# Side-chain swaps in a minibinder for ribosomal RNA large subunit methyltransferase H

The target is ribosomal RNA large subunit methyltransferase H from Mesoplasma florum.

Target sequence: MNIKIVCFGKLDKKFFIDSFNEYANRISKYANLQVIELKEEYQKEDVVNKNINSDLLIDKLKAFSDHEIICMDVSSKNYSTEEFMSIIENNKNLKQAKIVFVIGPSDGFSDKFLQQNYKKVSFGNITLPHQLFRIILAEQIYRAFKIMNNEKYHK

Starting binder: DEEAPRLLFEIWDAIDEGRPLEEVRRLIRRLRELMRPELDPDDEYIEEAFERLLRARSRREMERLFSRVMVLVLSKMMRNMNEEERRRRQQ

The two are predicted to dock like this:
Amino acid sequence: MNIKIVCFGKLDKKFFIDSFNEYANRISKYANLQVIELKEEYQKEDVVNKNINSDLLIDKLKAFSDHEIICMDVSSKNYSTEEFMSIIENNKNLKQAKIVFVIGPSDGFSDKFLQQNYKKVSFGNITLPHQLFRIILAEQIYRAFKIMNNEKYHK
Amino acid sequence: DEEAPRLLFEIWDAIDEGRPLEEVRRLIRRLRELMRPELDPDDEYIEEAFERLLRARSRREMERLFSRVMVLVLSKMMRNMNEEERRRRQQ
């Protein structure tokens, strides 16, 4: 199974890097995980940054037309751990076993991006720094695989 | 509840600012107490993560262990929020 995370910027603290890599190593037993880091525009007005960064996402995601695309969006429907696991399980068993998870830019998604009909998922109405959220997304992916395989969760 | 997320970020800031380790441990103990009623028997690994964090002897070790505790606590809080929402819809 092939999982991609499309996101903006690098992890800028060693502990974030180490934490993400730990979950990535654990996920490697179940899937090929790839991280694609886009360069975020932040030097202009907020609306201009939002549009530029969202257009980068739209262009990048064109390369993944064979993937199921899941946008992480705090304003969308909350998914339980089991509902999130079902997205991964259904893709693996019933679709192409290829998923892209998208973490938006700091200023959020543009209206043009929102009109692309991508599936949207939230883990809850808590706004987090995007670097921390990347690690939480990895933890949730790992948790989903543990549930799918009826395995005890290990840290 | 907003107290636990606010405390998580307060602890993160305290570590980044280089505040005394015992002050940071005090904040971590408060977070542990806030989380205790939120944990299920299957969440023993979260309690173990707190125990390791509180035994940290250096700032570097504390930073590493806190980043893991932060992820686990946030993940649990989000799962509990979704479980509460699902329960309300069934009533």

Every structure and outcome here is a computer prediction, with no experiment to confirm it.

## Arginine in place of Ser75

Q: Should I expect arginine at binder position 75 to leave binding intact, or change it?

A: Change it, much for the worse, by prediction. Ser75, in the binder's fourth helix, hydrogen-bonds to target Glu139 and Gln140, whereas the mutant cannot be placed reliably. Arginine is probably too long for this spot. The starting binder remains the template, the best design so far and the base for each new mutant.

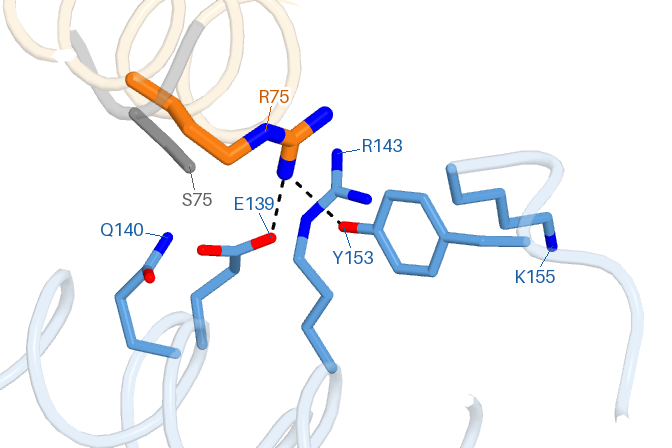
Arginine in place of Ser75 near target Glu139, Gln140 and Arg143, with the old side chain gray, the new one orange and target residues blue. Dashes in these pictures mark polar contacts in a single prediction; the text goes by what most predictions agree on, which may be fewer bonds.

## Threonine in place of Glu63

Q: Suppose threonine replaces the binder's Glu63. What happens to binding?

A: Predicted binding stays about level. Both side chains rest against target Phe15 from helix 4, so the contact apparently needs no negative charge. The template keeps Glu63.

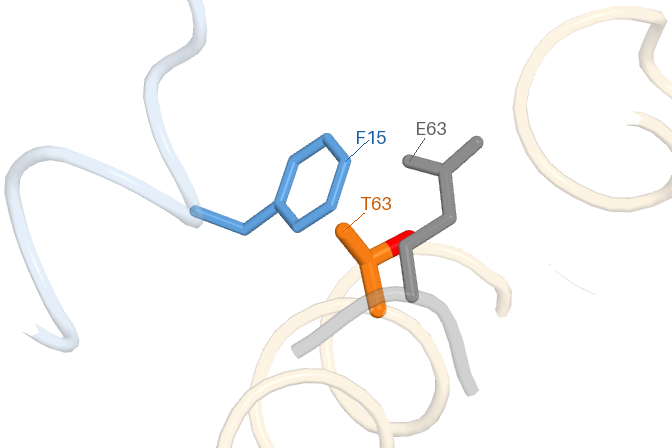
Threonine in place of Glu63, with target Phe15.

## Lysine in place of Arg60

Q: Can lysine at binder position 60 be regarded as beneficial for engaging the target?

A: No, it is predicted to be inconsequential. Arg60, in helix 4, lies near the similarly positive target Lys14, while lysine finds no lasting partner. Binder Arg68 gains a salt bridge to target Glu22, without evident benefit. The template is unchanged.

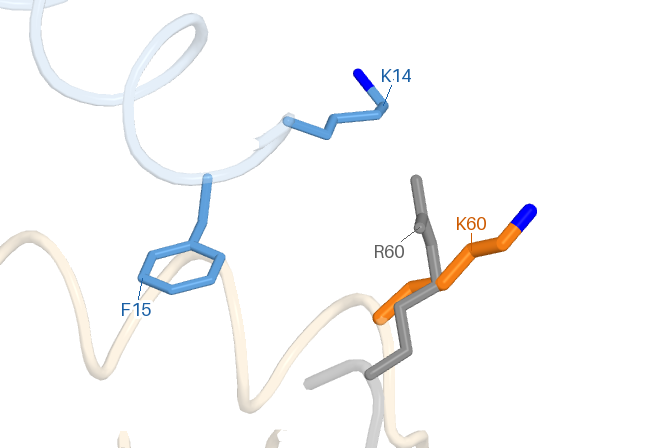
Lysine in place of Arg60, with target Lys14 and Phe15.

## Methionine in place of Tyr45

Q: Should I expect methionine at binder position 45 to preserve binding, or alter it?

A: Alter it, for the worse, in the prediction. From helix 3, Tyr45 hydrogen-bonds to target Arg143, lies against Tyr153 and Lys155, and makes a backbone hydrogen bond with the latter. The mutant's placement is uncertain, plausibly because methionine lacks both ring and hydroxyl. Tyr45 stays.

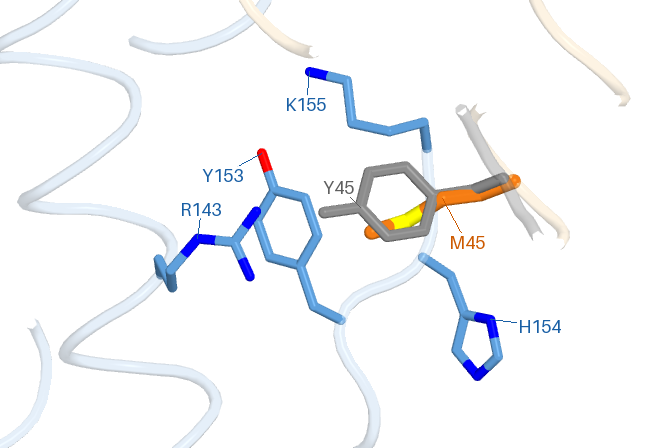
Methionine in place of Tyr45, with target Arg143, Tyr153 and Lys155.

## Glutamate in place of Arg79

Q: The binder's Arg79 becomes glutamate. What happens to binding?

A: Predicted binding decreases. Arg79, in helix 4, leans on target Arg143 despite their shared charge. Glutamate might seem a better match, but it makes no consistent contact, and binder Tyr45 loses its hydrogen bond to Arg143. Arginine's packing may outweigh the repulsion, and the template retains it.

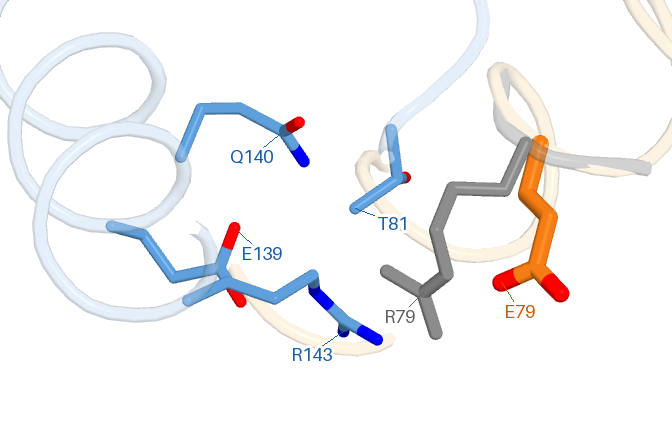
Glutamate in place of Arg79, with target Gln140 and Arg143.

## Methionine in place of Phe9 and Ser67, valine in place of Asn82

Q: Can these three binder swaps together be regarded as beneficial?

A: Yes, they are predicted to help. In helix 1, Met9 gives up phenylalanine's contacts with target Leu128, Pro129 and Leu132. In helix 4, Met67 trades serine's hydrogen bond to target Ser19 for packing against Phe15, Phe16 and Ser19. Val82 sits against target Asn78 and Ser80, where asparagine hydrogen-bonded to Asn78 and the backbone of Tyr79 and Phe123. New nonpolar contact may explain the gain, though no single swap can be credited. All three enter the template.

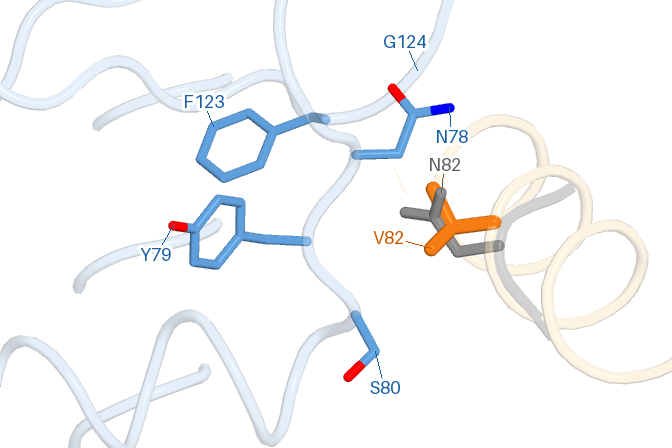
Valine in place of Asn82, with target Asn78, Tyr79, Ser80 and Phe123.

## Leucine in place of Val82

Q: Should I expect leucine at binder position 82 to leave binding intact, or change it?

A: Change it, with a large predicted loss. Leucine keeps valine's contacts with target Asn78 and Ser80 and adds Tyr79, while binder Arg68 leaves target Lys155 for Glu22. These contacts do not explain so steep a drop, though leucine may crowd the loop. Val82 stays.

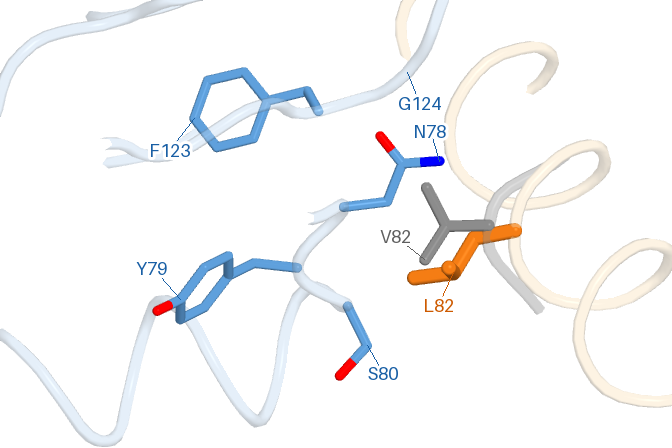
Leucine in place of Val82, with target Asn78, Tyr79 and Ser80.

## Methionine in place of Val71

Q: Suppose methionine replaces the binder's Val71. What happens to binding?

A: Predicted binding falls sharply. Val71, in helix 4, nestles among target Tyr23, Ile135, Ile136 and Glu139, and the mutant has no dependable bound position. The pocket probably fits a short, branched side chain too closely to admit a longer one. The swap is dropped.

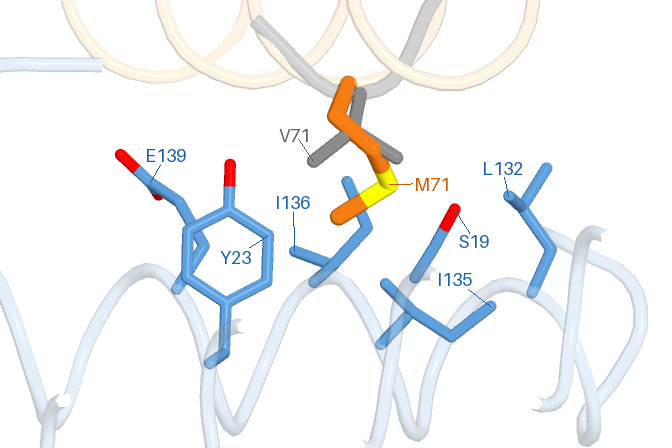
Methionine in place of Val71, with target Tyr23, Ile135, Ile136 and Glu139.

## Arginine in place of Glu48, glutamine in place of Leu72, proline in place of Arg79

Q: Can this set of binder swaps be regarded as beneficial?

A: No, it is predicted to be highly detrimental. In the template, Glu48 of helix 3 forms a salt bridge with target Lys155, while Leu72 and Arg79 of helix 4 touch target Tyr153 and Arg143, respectively. The mutant cannot be placed with confidence. Charge reversal, lost nonpolar contact and a helix-breaking proline could each contribute. None is kept.

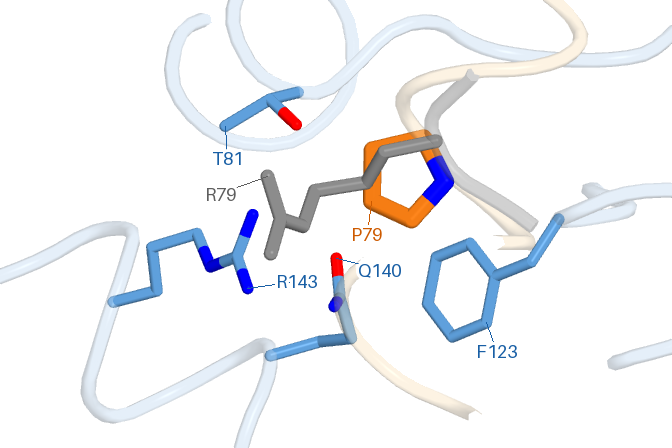
Proline in place of Arg79, with target Gln140 and Arg143.

## Glycine in place of Met78

Q: Should I expect glycine at binder position 78 to preserve binding, or alter it?

A: Alter it, for the worse, according to the model. Met78 reaches from helix 4 to target Phe123 and Ile136, whereas glycine only grazes Phe123, Gly124 and Ile126. Removing the side chain probably leaves this hydrophobic patch unfilled and may loosen the helix. Met78 stays.

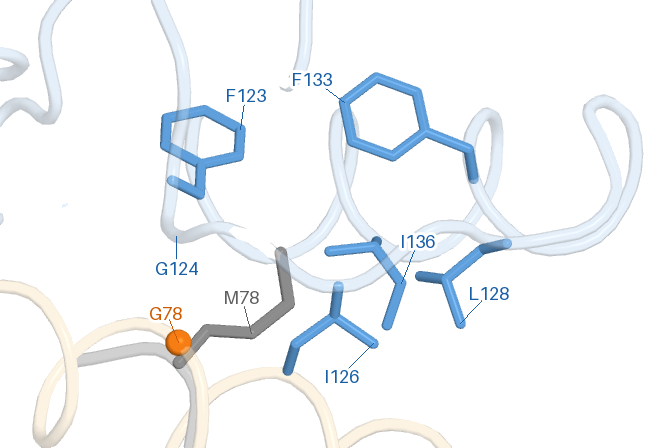
Glycine in place of Met78, with target Phe123, Gly124, Ile126 and Ile136.

## Glutamine in place of Met81

Q: The binder's Met81 becomes glutamine. What happens to binding?

A: Predicted binding increases. Met81, in helix 4, lies against target Ile126, while glutamine hydrogen-bonds to the backbone of Asn125. An amide seems well suited to the loop's available backbone groups. Binder Arg68 also pairs with target Glu22, but that bridge appears in unimproved mutants too. Gln81 joins the template.

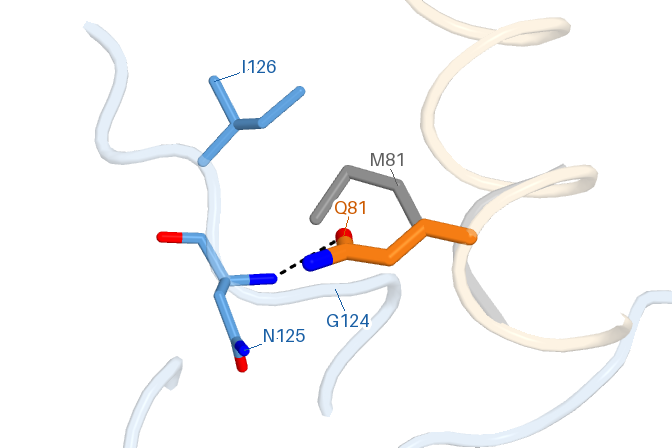
Glutamine in place of Met81, with target Gly124, Asn125 and Ile126.

## Methionine in place of Arg68, leucine in place of Met78, isoleucine in place of Val82

Q: Can these swaps along the binder's helix 4 be regarded as beneficial?

A: No, together they are predicted to be detrimental. Met68 touches target Ser19, Glu22 and Tyr23 but gives up arginine's Glu22 salt bridge and Lys155 contact. Leu78 keeps target Phe123 and adds Gly124 and Ile126, but loses Ile136. Ile82 extends valine's contacts to target Tyr79 and Phe123. Broader contact need not mean a better fit, though the blame cannot be apportioned. The template stands.

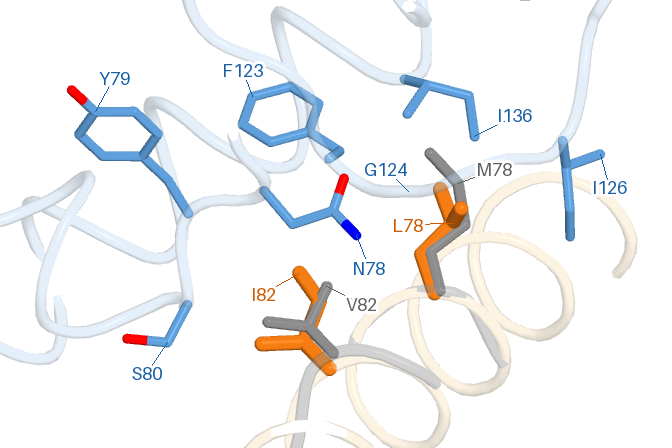
Isoleucine in place of Val82 and leucine in place of Met78, with target Asn78, Tyr79, Phe123 and Ile136.

## Leucine in place of Trp12, tyrosine in place of Met67, proline in place of Arg68

Q: Should I expect these binder swaps to leave binding intact, or change it?

A: Change it, for the worse, by prediction. Trp12, in helix 1, covers target Lys13, Phe15 and Phe16, while Leu12 holds no steady contact here. Tyr67 retains both phenylalanines but loses target Ser19 and Ile135. Pro68 forfeits arginine's contacts with target Glu22 and Lys155 and may distort helix 4. This mutant alone cannot separate the effects, and it is set aside.

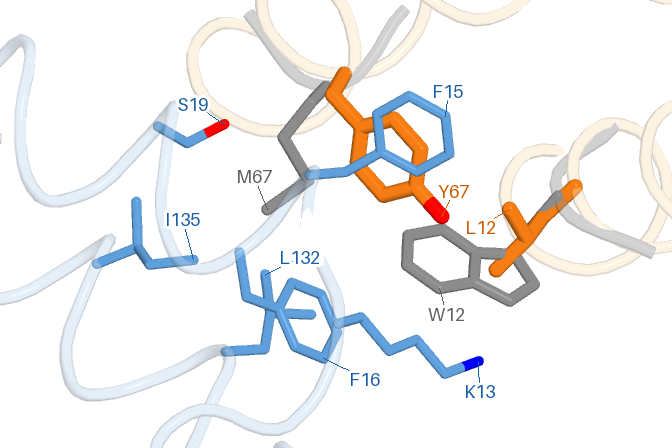
Tyrosine in place of Met67 and leucine in place of Trp12, with target Lys13, Phe15, Phe16 and Ser19.

## Leucine in place of Trp12

Q: Suppose leucine replaces the binder's Trp12 on its own. What happens to binding?

A: Predicted binding increases greatly. Leucine lies against target Phe15 and Phe16, giving up tryptophan's contact with Lys13. Binder Asp16 now rests against that lysine, and binder Met77 and Gln81 gain contacts with target Ile126 and Gly124, respectively. The smaller side chain may let the binder settle more snugly. The previous loss therefore points to Tyr67, Pro68 or both. Leu12 enters the template.

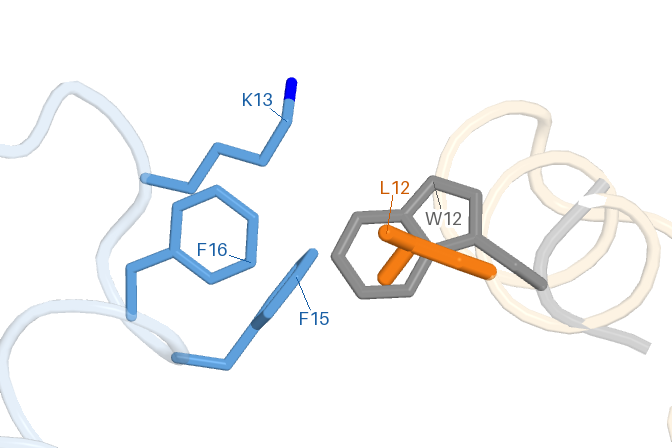
Leucine in place of Trp12, with target Lys13, Phe15 and Phe16.

## Glutamine in place of Met78

Q: Can glutamine at binder position 78 be regarded as beneficial?

A: No, it is predicted to be detrimental. Met78 now touches target Phe123, Ile126, Leu128 and Ile136, and glutamine retains only Phe123. Although similar in length, the polar side chain probably suits this oily patch poorly. The template keeps methionine.

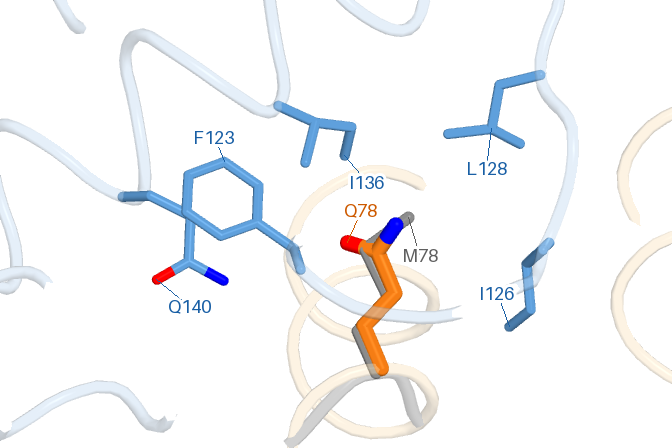
Glutamine in place of Met78, with target Phe123, Ile126, Leu128 and Ile136.

## Glutamate in place of Asp16, methionine in place of Glu63, arginine in place of Ser75

Q: Should I expect this trio of binder swaps to preserve binding, or alter it?

A: Alter it, much for the worse, in the model. Glu16, in helix 1, keeps aspartate's salt bridge to target Lys13, and Met63 still touches target Phe15. Arg75 exchanges serine's hydrogen bonds for a salt bridge to target Glu139, but presses against the positive Arg143. The binder shifts, and its Tyr45 loses target Arg143 and Tyr153. Arg75 is the likeliest cause, given its predicted harm alone. None is adopted.

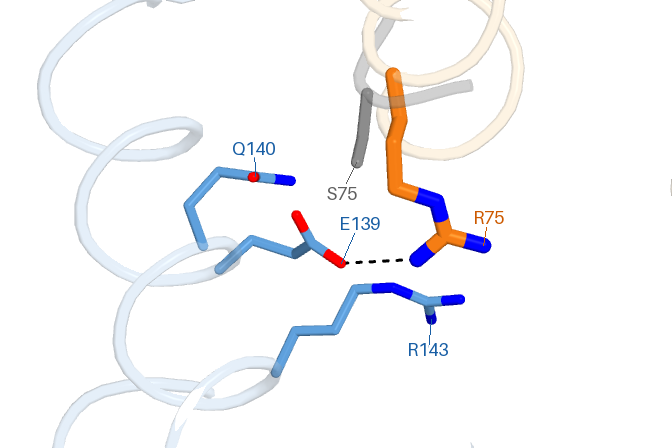
Arginine in place of Ser75, with target Glu139, Gln140 and Arg143.

## Valine in place of Leu7 and Ile15, glutamine in place of Met78

Q: The binder takes these three swaps together. What happens to binding?

A: Predicted binding stays roughly put. Positions 7 and 15, in helix 1, have no lasting target contact before or after, and Gln78 again keeps only target Phe123. Binder Asp16 and Phe66 gain contact with target Phe15, while binder Glu63 loses it and Met70 loses target Leu132. Since Gln78 alone is unfavorable, the valines may compensate indirectly, though the contacts do not establish how. The template is unchanged.

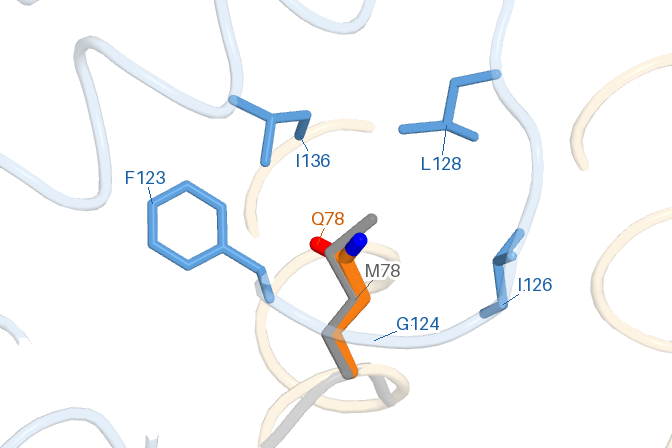
Glutamine in place of Met78, with target Phe123, Ile126, Leu128 and Ile136.

## Asparagine in place of Tyr45

Q: Can asparagine at binder position 45 be regarded as beneficial?

A: No, the prediction makes it detrimental. Asparagine touches target Lys155 but loses tyrosine's hydrogen bond to Arg143 and its contact with Tyr153. As with methionine, the loss suggests that this site wants tyrosine's combination of ring, reach and hydroxyl. Tyr45 stays.

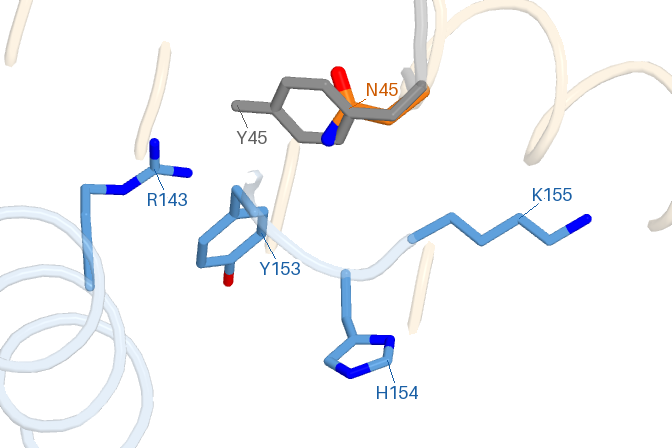
Asparagine in place of Tyr45, with target Arg143, Tyr153 and Lys155.

## The resulting binder

The best design carries Met9, Leu12, Met67, Gln81 and Val82. It is predicted to bind far better than the starting binder, through a confidently modelled interface.

Final binder: DEEAPRLLMEILDAIDEGRPLEEVRRLIRRLRELMRPELDPDDEYIEEAFERLLRARSRREMERLFMRVMVLVLSKMMRNQVEEERRRRQQ

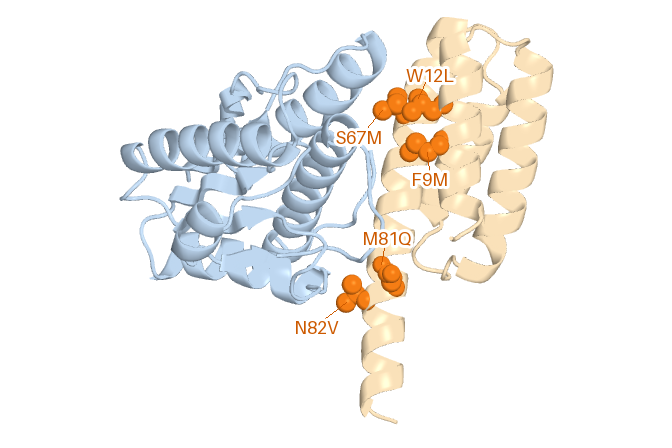
The whole final complex, with the target pale blue, the binder pale orange and side chains that differ from the start as orange spheres.

## What this target wants

The predictions favor a nonpolar face on binder helix 4, with side chains of the right size. Compact Val71 fits against target Tyr23 and Ile136, and Met78 spans Phe123, Ile126, Leu128 and Ile136. Binder Met70 and Leu74 also line this surface, though neither is varied. Against target Phe15 and Phe16, leucine is strongly preferred to tryptophan at binder position 12. Met67 shares that patch, but like Val82 it arrives only as part of a group.

The favored polar contacts are specific: small Ser75 with target Glu139 and Gln140, Tyr45 with target Arg143, and Gln81 with the backbone of target Asn125. Binder positions 60 and 63 tolerate the single swaps tried.

The predictions argue against arginine at 75, methionine at 71, leucine at 82, glycine or an uncompensated glutamine at 78, and methionine or asparagine at 45. Proline in helix 4 appears only in unfavorable combinations. Charge matching alone is a poor guide, since beside target Arg143 the model prefers the binder's Arg79 to glutamate.